The target was the small ubiquitin-related modifier (SUMO).

Target sequence: MSEEKPKEGVKTENDHINLKVAGQDGSVVQFKIKRHTPLSKLMKAYCERQGLSMRQIRFRFDGQPISETDTPAQLEMEDEDTIDVFQQQTGGVRGGQLPLGCSP

Starting nanobody sequence, numbered sequentially along the chain: QVQLQESGGGLVQAGESLRLSCAASGGTISDYDMGWFRQAPGKEREFVASIDKDIDFIYAMDFVKGRFTISRDNSKNTLYLQMNSLKPEDTAVYYCAAGSDVENYRDPEEYDYWGQGTQVTVSS

Computed backbone of the complex, before any changes:
């Protein structure tokens, strides 16, 4: 009758989540990352895989920029959540005047 | 405290393959950022490849991409380096390394634990 305890007594392995990184071209790359890891690790891994520089792109979650030290736990990310990647907009306009340059 | 022991080195001909193993004891391999480094005589220790503990991702130097594959088997507590298409310039002592919080994977000073190394010699 001595039934085994239902608990393993060890920490669950749910400290990882799967995150999707979606480019504007419709591409999706998936990463498995611990919830308390700085997202800079994911950003560096994405750039390494895509052959991009961090200076060429920006990362957003729920429309908000991701800071280098944010973690999935801090941003309350859940499994299968999506991070959006945007190209850095340089414009390419040389010293031509902006019509309203200083106006908001 | 983790201890690392490399094996699988030896003398081979150019174009051949070797598989290096790094058996870990006294600690669990998945708790560490794990890497392979190499050192040729008279040269500095050089980064080869690594597996991050926190994100499922592998870093490798361009000079080995397509030829070397890093992997690990957590059930055997062992890290591997499969080396294909070996060249004489791959001749070196190969070291397994482990670090708790590696930010710059190329920097050997960020790794806390090291094996004794295994010699790989590639003749032409």
């Amino acid at each position: 009758m001595s039934e085994e305890k239902p608990k393993e007594g060890v920490k669950t392995e749910n400290d990882h989540i799967n995150l999707k990184v979606a480019g504007q071209d419709g591409s999706v790359v998936q990463f498995k990352i611990k919830r308390h890891t700085p997202l800079s690790k994911l950003m560096k891994a994405y750039c390494e895989r895509q052959g991009l520089s961090m200076r060429q792109i920006r990362f957003r979650f729920d429309g908000q920029p991701i800071s280098e030290t944010d973690t999935p736990a801090q941003l309350e990310m859940e499994d299968e959540d999506t991070i959006d990647v945007f190209q850095q907009q340089t414009g390419g306009v040389r010293g031509g005047q902006l019509p309203l340059g200083c106006s908001p | 405290q983790v201890q690392l022991q490399e094996s699988g080195g030896g003398l081979v001909q150019a174009g051949e393959s070797l598989r290096l193993s790094c058996a870990a004891s006294g600690g669990t391999i998945s708790d560490y950022d794990m890497g392979w480094f190499r050192q040729a005589p008279g040269k500095e220790r050089e980064f080869v490849a690594s597996i991050d503990k926190d994100i499922d991702f592998i870093y490798a130097m361009d000079f080995v991409k397509g030829r070397f594959t890093i992997s690990r088997d957590n059930s055997k507590n062992t890290l591997y380096l499969q080396m294909n298409s070996l060249k004489p310039e791959d001749t070196a002592v190969y070291y397994c390394a482990a670090g708790s919080d590696v930010e710059n994977y190329r920097d050997p000073e960020e790794y806390d634990y090291w094996g004794q190394g295994t010699q790989v010699t590639v003749s032409s």

All structures and binding changes here came from a computational model's assessment of each variant's interface, not from measurements.

## Mutant 1

Changing the nanobody's Asp54 to Glu and Phe57 to Thr, both in the CDR2 loop, was predicted to weaken binding sharply relative to the starting design. Asp54 had formed salt bridges with the target's Lys34 and Lys41, while Phe57 lay against its Phe31, Ala45, Glu48 and Arg49. The mutant could not be placed reliably. A longer acid may have fitted poorly, or threonine may have been too small to replace the ring.

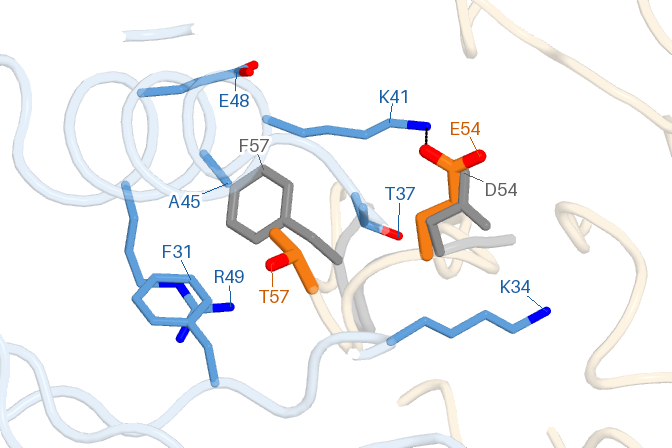
Asp54 to Glu and Phe57 to Thr, with old side chains gray, new ones orange, and target residues, including Phe31, Lys34 and Lys41, blue. These views use one predicted model apiece and draw its polar contacts as dashes; some don't hold up in repeat predictions, and the text doesn't count them.

## Mutant 2

Predicted binding fell steeply with Asp56 to Pro in CDR2 and Gly99 to Ser in CDR3. Gly99 had made no lasting contact, but Asp56 had shared a backbone hydrogen bond with Lys32, on a target strand. Proline lacks an amide hydrogen and restricts the backbone, which could explain why no convincing complex emerged.

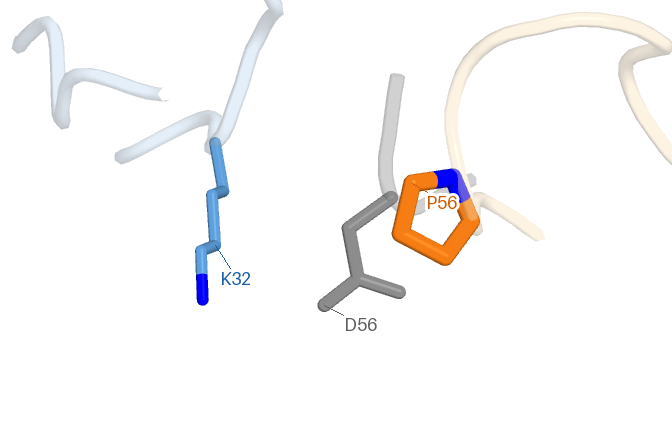
Asp56 to Pro, shown with the target's Lys32.

## Mutant 3

Asp54 to Tyr with Phe57 to Glu was predicted to weaken binding greatly, leaving the nanobody's position uncertain. The pair removed a negative charge beside the target's lysines and put one where a ring had covered its nonpolar Phe31 and Ala45. Either change could have been costly.

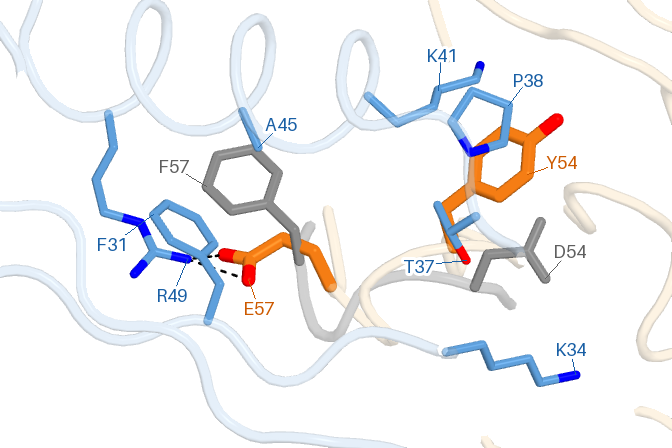
Asp54 to Tyr and Phe57 to Glu, with target residues including Phe31, Lys34, Lys41 and Ala45.

## Mutant 4

Three CDR2 substitutions, Asp52 to Glu, Asp54 to Ile and Phe57 to Lys, made modelled binding much weaker. Both aspartates had paired with the target's Lys41, which isoleucine cannot do, and the new lysine may have been repelled by the target's Arg49. With no dependable structure, the cause remained open.

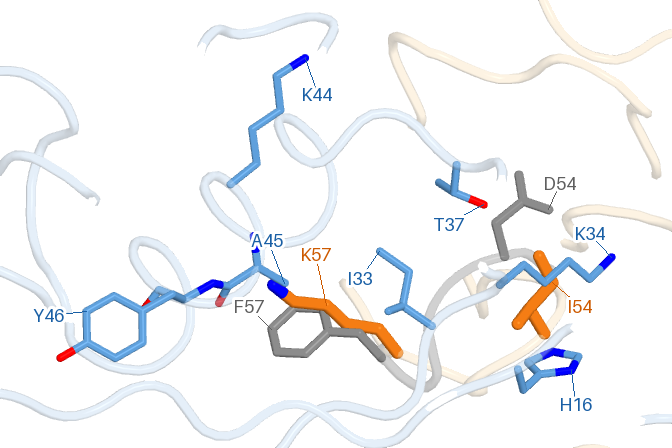
Asp54 to Ile and Phe57 to Lys, overlaid on the earlier complex, with target residues including Lys34, Thr37 and Ala45.

## Mutant 5

A large loss of binding was predicted for Asp52 to Arg in CDR2 with Tyr105 to Val in CDR3. Both original residues had engaged Lys41 on the target's helix, through a salt bridge and a hydrogen bond respectively. No trustworthy arrangement was found, perhaps because arginine brought a bulky positive group toward that lysine.

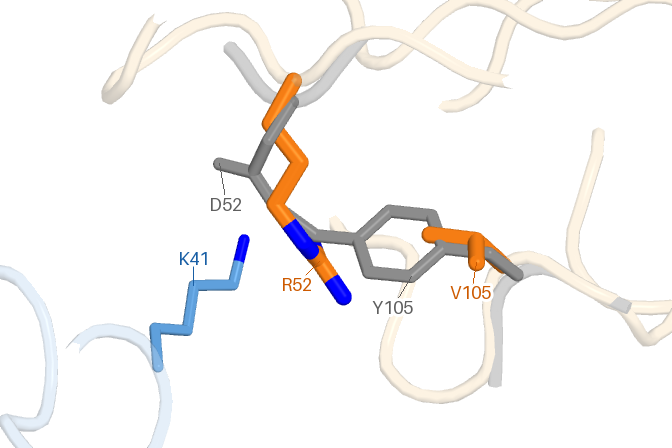
Asp52 to Arg and Tyr105 to Val, overlaid on the earlier complex, with the target's Lys41.

## Mutant 6

In CDR3, Glu103 to Gly and Tyr105 to Gln were together predicted to strengthen binding. Position 103 gave up its salt bridge with the target's Lys44 for a glancing contact, and position 105 lost its hydrogen bond to Lys41. Meanwhile, the nanobody's Asp54 settled against Lys41. The smaller side chains may have let CDR2 sit better, though the contacts did not clearly explain the gain. This became the best design so far.

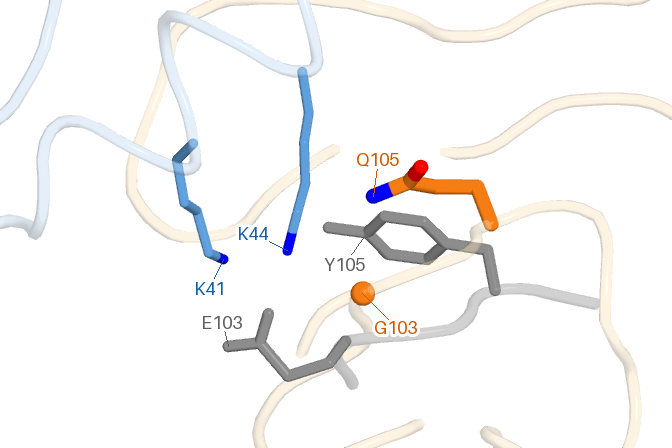
Glu103 to Gly and Tyr105 to Gln, with the target's Lys41 and Lys44.

## Mutant 7

Added to mutant 6, Lys53 to His and Phe57 to Tyr in CDR2 were predicted to weaken binding substantially. Histidine removed a positive charge near the target's Lys41, but the hydrogen bond from its backbone switched from the target's Lys34 to His16. Tyr57 kept most of the ring's packing but lost the target's Glu48. These changes suggested a shifted loop, and the pair was dropped.

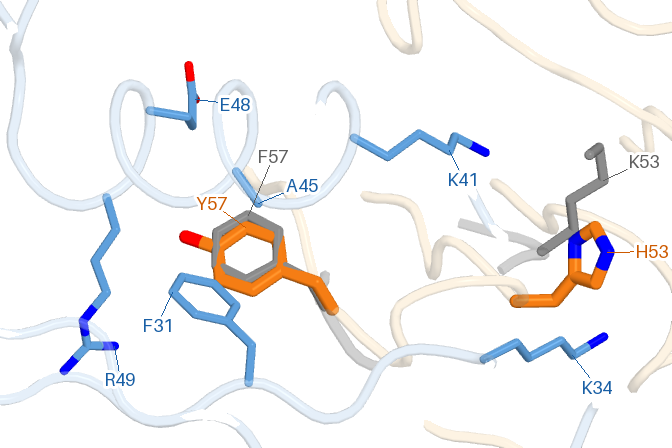
Lys53 to His and Phe57 to Tyr, with target residues including Phe31, Lys34, Lys41 and Glu48.

## Mutant 8

Predicted binding strengthened when mutant 6 received Asp52 to Pro and Phe57 to Tyr in CDR2, plus Asp107 to Glu in CDR3. Pro52 only grazed the target's Lys41, giving up a salt bridge. Tyr57 preserved the ring's packing and added a hydrogen bond to the backbone of the target's Arg49, while position 107 had no stable contact before or after.

Neighbors adjusted too. Asp54 traded its salt bridge with the target's Lys34 for a hydrogen bond to Thr37, and Asp56 gained contacts with the target's Phe31 and Lys32 backbone. Lys53 lost its hydrogen bond to the target's Lys34 but also its unfavorable proximity to Lys41. Proline may have reshaped the loop, although its effect was not isolated. All three substitutions were carried forward.

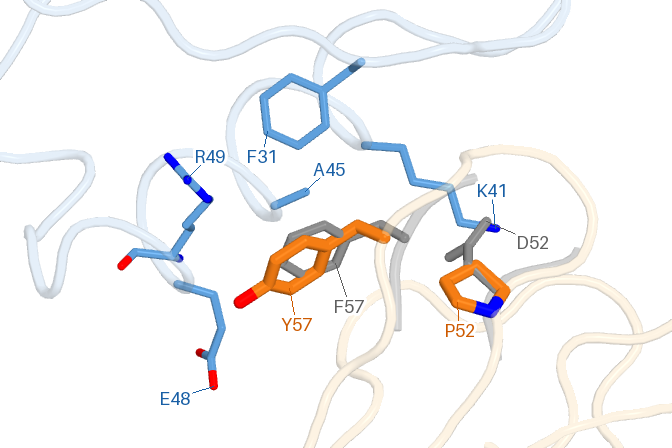
Asp52 to Pro and Phe57 to Tyr, with the target's Phe31, Lys41, Ala45, Glu48 and Arg49.

## Mutant 9

Asp54 to Glu, Tyr57 to Phe and Gly103 to Glu left computed binding far weaker than in mutant 8, with no reliable placement. The latter two restored starting residues, which cast suspicion on Glu54. Asp54 had bonded with the target's Lys34 backbone, Thr37 and Lys41, and an extra methylene might have upset that geometry despite preserving the charge.

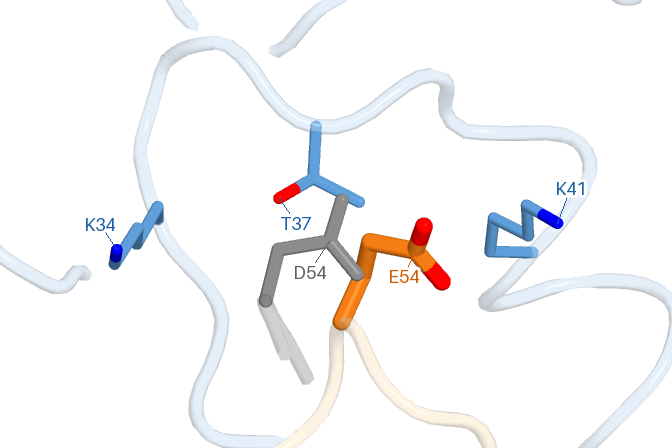
Asp54 to Glu, with the target's Lys34, Thr37 and Lys41.

## Mutant 10

The CDR2 pair Lys53 to Asp and Ile55 to Tyr was predicted to weaken binding severely. Lys53 had only brushed the target, but Ile55 had nestled between its strand and helix, against Phe31, Ile33, Lys41 and Leu42. Tyrosine was plausibly too large for this mostly hydrophobic groove, though the resulting structure was too uncertain to confirm it.

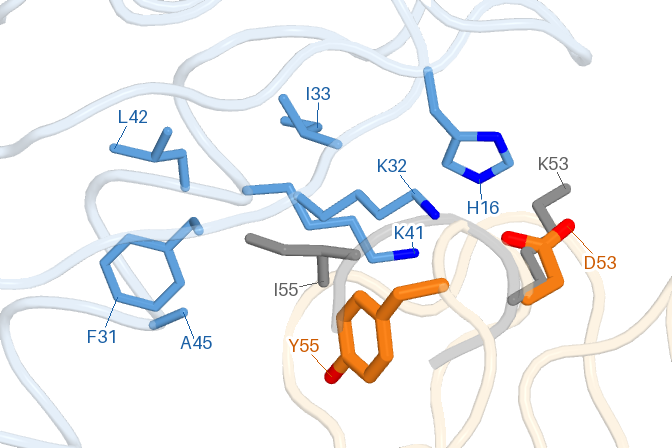
Lys53 to Asp and Ile55 to Tyr, overlaid on the earlier complex, with target residues including Phe31, Ile33 and Leu42.

## Mutant 11

Lys53 to His, with Glu110 to Ser in CDR3, was predicted to strengthen binding over mutant 8. Where lysine had made little contact, His53 rested against the target's Lys34 and hydrogen-bonded to it. Neither residue at 110 engaged the target consistently.

His53 and Tyr57 had fared poorly alongside Asp52 in mutant 7, so their value may have depended on Pro52, although the designs also differed in CDR3. Both new substitutions joined the best design so far.

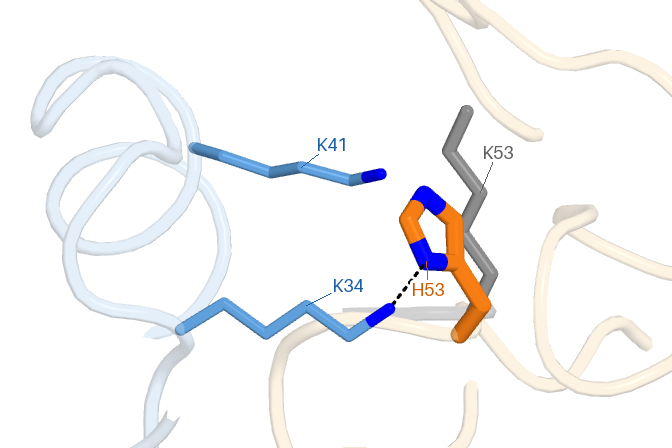
Lys53 to His, with the target's Lys34 and Lys41.

## Mutant 12

Against mutant 11, expected binding dropped heavily with Ser30 to Asp in CDR1, Asp54 to Tyr and Tyr57 to Asp. Ser30 had scarcely reached the target's Lys34. No clear binding arrangement emerged, and the likelier causes were the loss of Asp54's polar bonds and of Tyr57's aromatic packing.

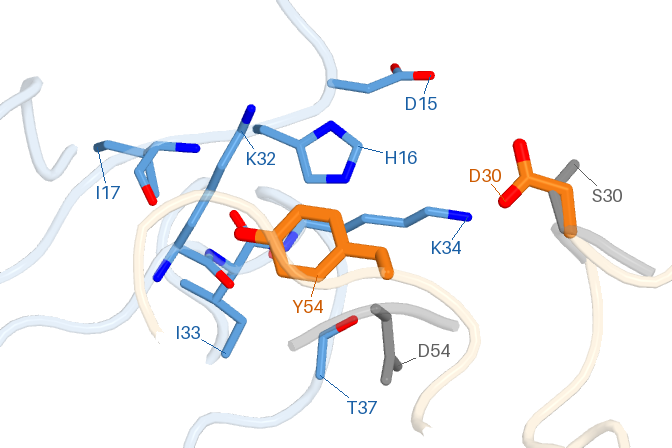
Ser30 to Asp and Asp54 to Tyr, overlaid on the earlier complex, with target residues including His16, Lys34 and Thr37.

## Mutant 13

Combining Asp33 to Leu in CDR1 with Pro52 to Asp was predicted to weaken binding considerably. Asp52 regained its salt bridge with the target's Lys41, but the one from Asp33 disappeared. His53 bonded with the target's Glu13 and His16, partly echoing mutant 7. Asp54 recovered a salt bridge with the target's Lys34 while losing its packing there and its bond to Thr37, and Asp56 came off the target's Phe31. The restored charge pairs apparently could not offset these losses.

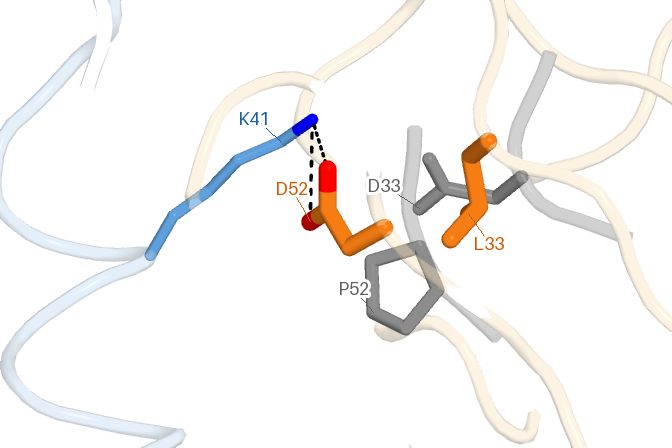
Asp33 to Leu and Pro52 to Asp, with the target's Lys41.

## Mutant 14

Much weaker binding was predicted for Asp31 to Glu in CDR1 with Ile55 to Trp, and the model could not settle on a complex. The nanobody's Asp31 had lacked a regular partner, whereas Ile55 had occupied the groove. As with tyrosine in mutant 10, a large aromatic ring probably did not fit.

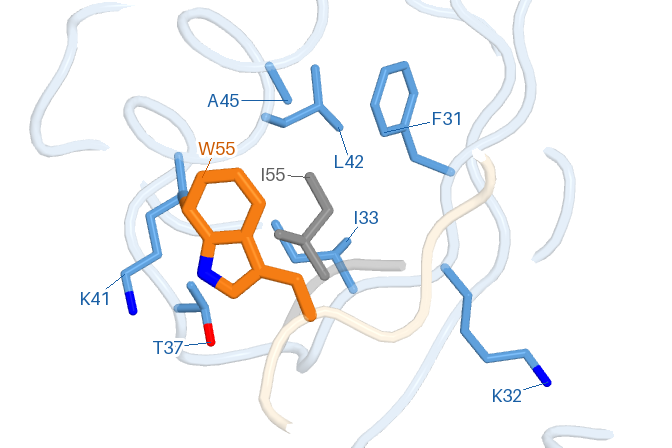
Ile55 to Trp, with target residues including Phe31, Ile33, Lys41 and Leu42.

## Mutant 15

Asp56 to Gly and Ile58 to Thr in CDR2, with Arg106 to Tyr in CDR3, were predicted to weaken binding sharply. Asp56 had lain along the target's Phe31 and Lys32, Arg106 had formed a salt bridge with its Glu48, and Ile58 had made no persistent contact. The mutant's placement was unreliable. Glycine may have loosened the loop, and tyrosine could not supply arginine's charge.

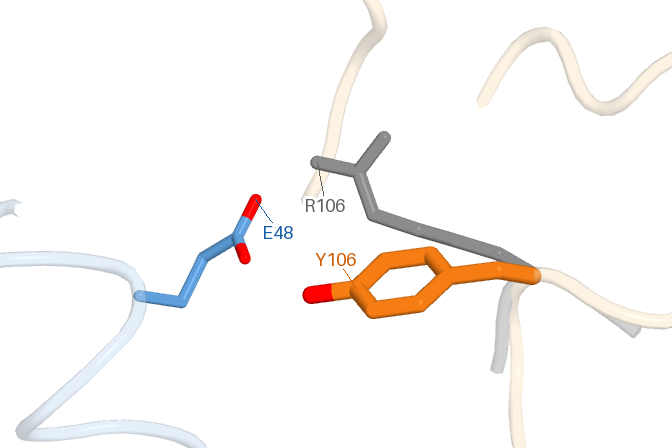
Arg106 to Tyr, overlaid on the earlier complex, with the target's Glu48.

## Mutant 16

Restoring the original CDR2 through Pro52 to Asp, His53 to Lys and Tyr57 to Phe greatly weakened predicted binding. Salt bridges returned at 52 and 54, and the ring at 57 kept its partners. However, Lys53 again sat near the like-charged target Lys41, and the nanobody's Asp54, Ile55 and Asp56 lost interactions with Thr37, Lys41 and Phe31 respectively. The loop's close fit seemed to matter more than extra salt bridges.

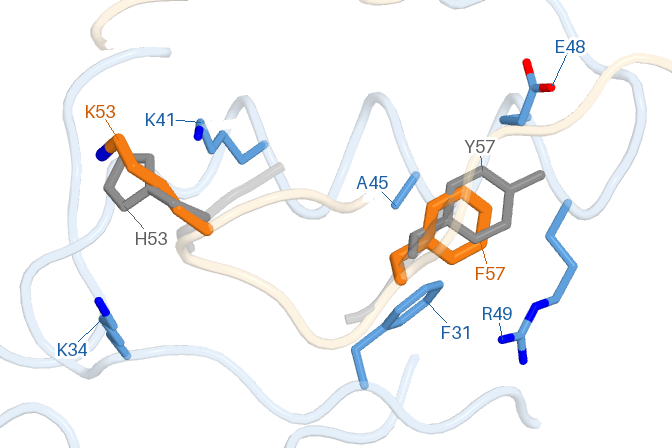
His53 to Lys and Tyr57 to Phe, with target residues including Phe31, Lys34 and Lys41.

## Mutant 17

Val102 to Thr and Asp112 to Ala, both in CDR3, left predicted binding essentially unchanged. Val102's faint contact with the target's Lys41 faded, and position 112 had no regular partner in either form. Neither seemed to contribute much, and the substitutions were not kept.

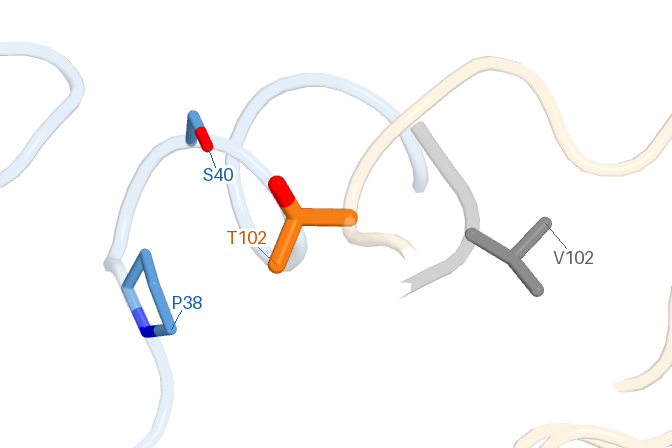
Val102 to Thr, with the earlier nanobody overlaid on the new complex, and the target's Pro38 and Ser40.

## Mutant 18

Asp56 to Pro with Arg106 to Tyr was predicted to weaken binding drastically, yielding no credible complex. Proline probably disturbed the backbone pairing with the target's Lys32, while tyrosine removed the charge facing its Glu48. Neither substitution was ever tested alone, so their shares remained unclear.

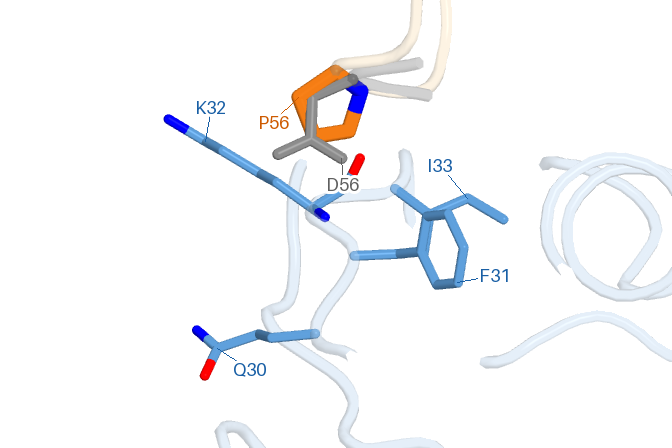
Asp56 to Pro, overlaid on the earlier complex, with the target's Gln30, Phe31, Lys32 and Ile33.

## What the target wants

Mutant 11 was the best design overall, predicted to bind far more strongly than the starting nanobody. It carried Asp52 to Pro, Lys53 to His, Phe57 to Tyr, Glu103 to Gly, Tyr105 to Gln, Asp107 to Glu and Glu110 to Ser.

Final sequence: QVQLQESGGGLVQAGESLRLSCAASGGTISDYDMGWFRQAPGKEREFVASIPHDIDYIYAMDFVKGRFTISRDNSKNTLYLQMNSLKPEDTAVYYCAAGSDVGNQREPESYDYWGQGTQVTVSS

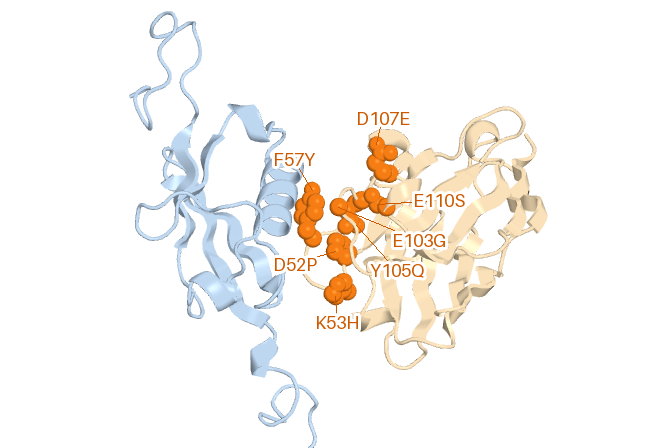
The final complex, with the target pale blue, the nanobody pale orange, and side chains that differ from the start as orange spheres.

The predictions favored a CDR2 fitted closely against the target's strand and helix. Its core was a short acid at 54 for the target's Thr37 and Lys41, an aliphatic isoleucine at 55 for the groove, a backbone at 56 able to pair with Lys32, and an aromatic ring at 57 over Phe31 and the helix. Pro52, His53 and Tyr57 did best as a set. Around that core, the nanobody's Asp33 and Arg106 complemented the target's Lys41 and Glu48, Tyr59 contacted its Ala45 and Glu48, and the Gly103 backbone bonded to its Lys44.

The predictions disfavored designs with a longer or uncharged residue at 54, a large ring at 55, proline or glycine at 56, a small or charged residue at 57, or a lost charge at 33 or 106. Because substitutions always came in groups, these preferences were inferences. Overall, the model seemed to reward loop fit, backbone pairing and well-sized hydrophobic groups more than additional salt bridges.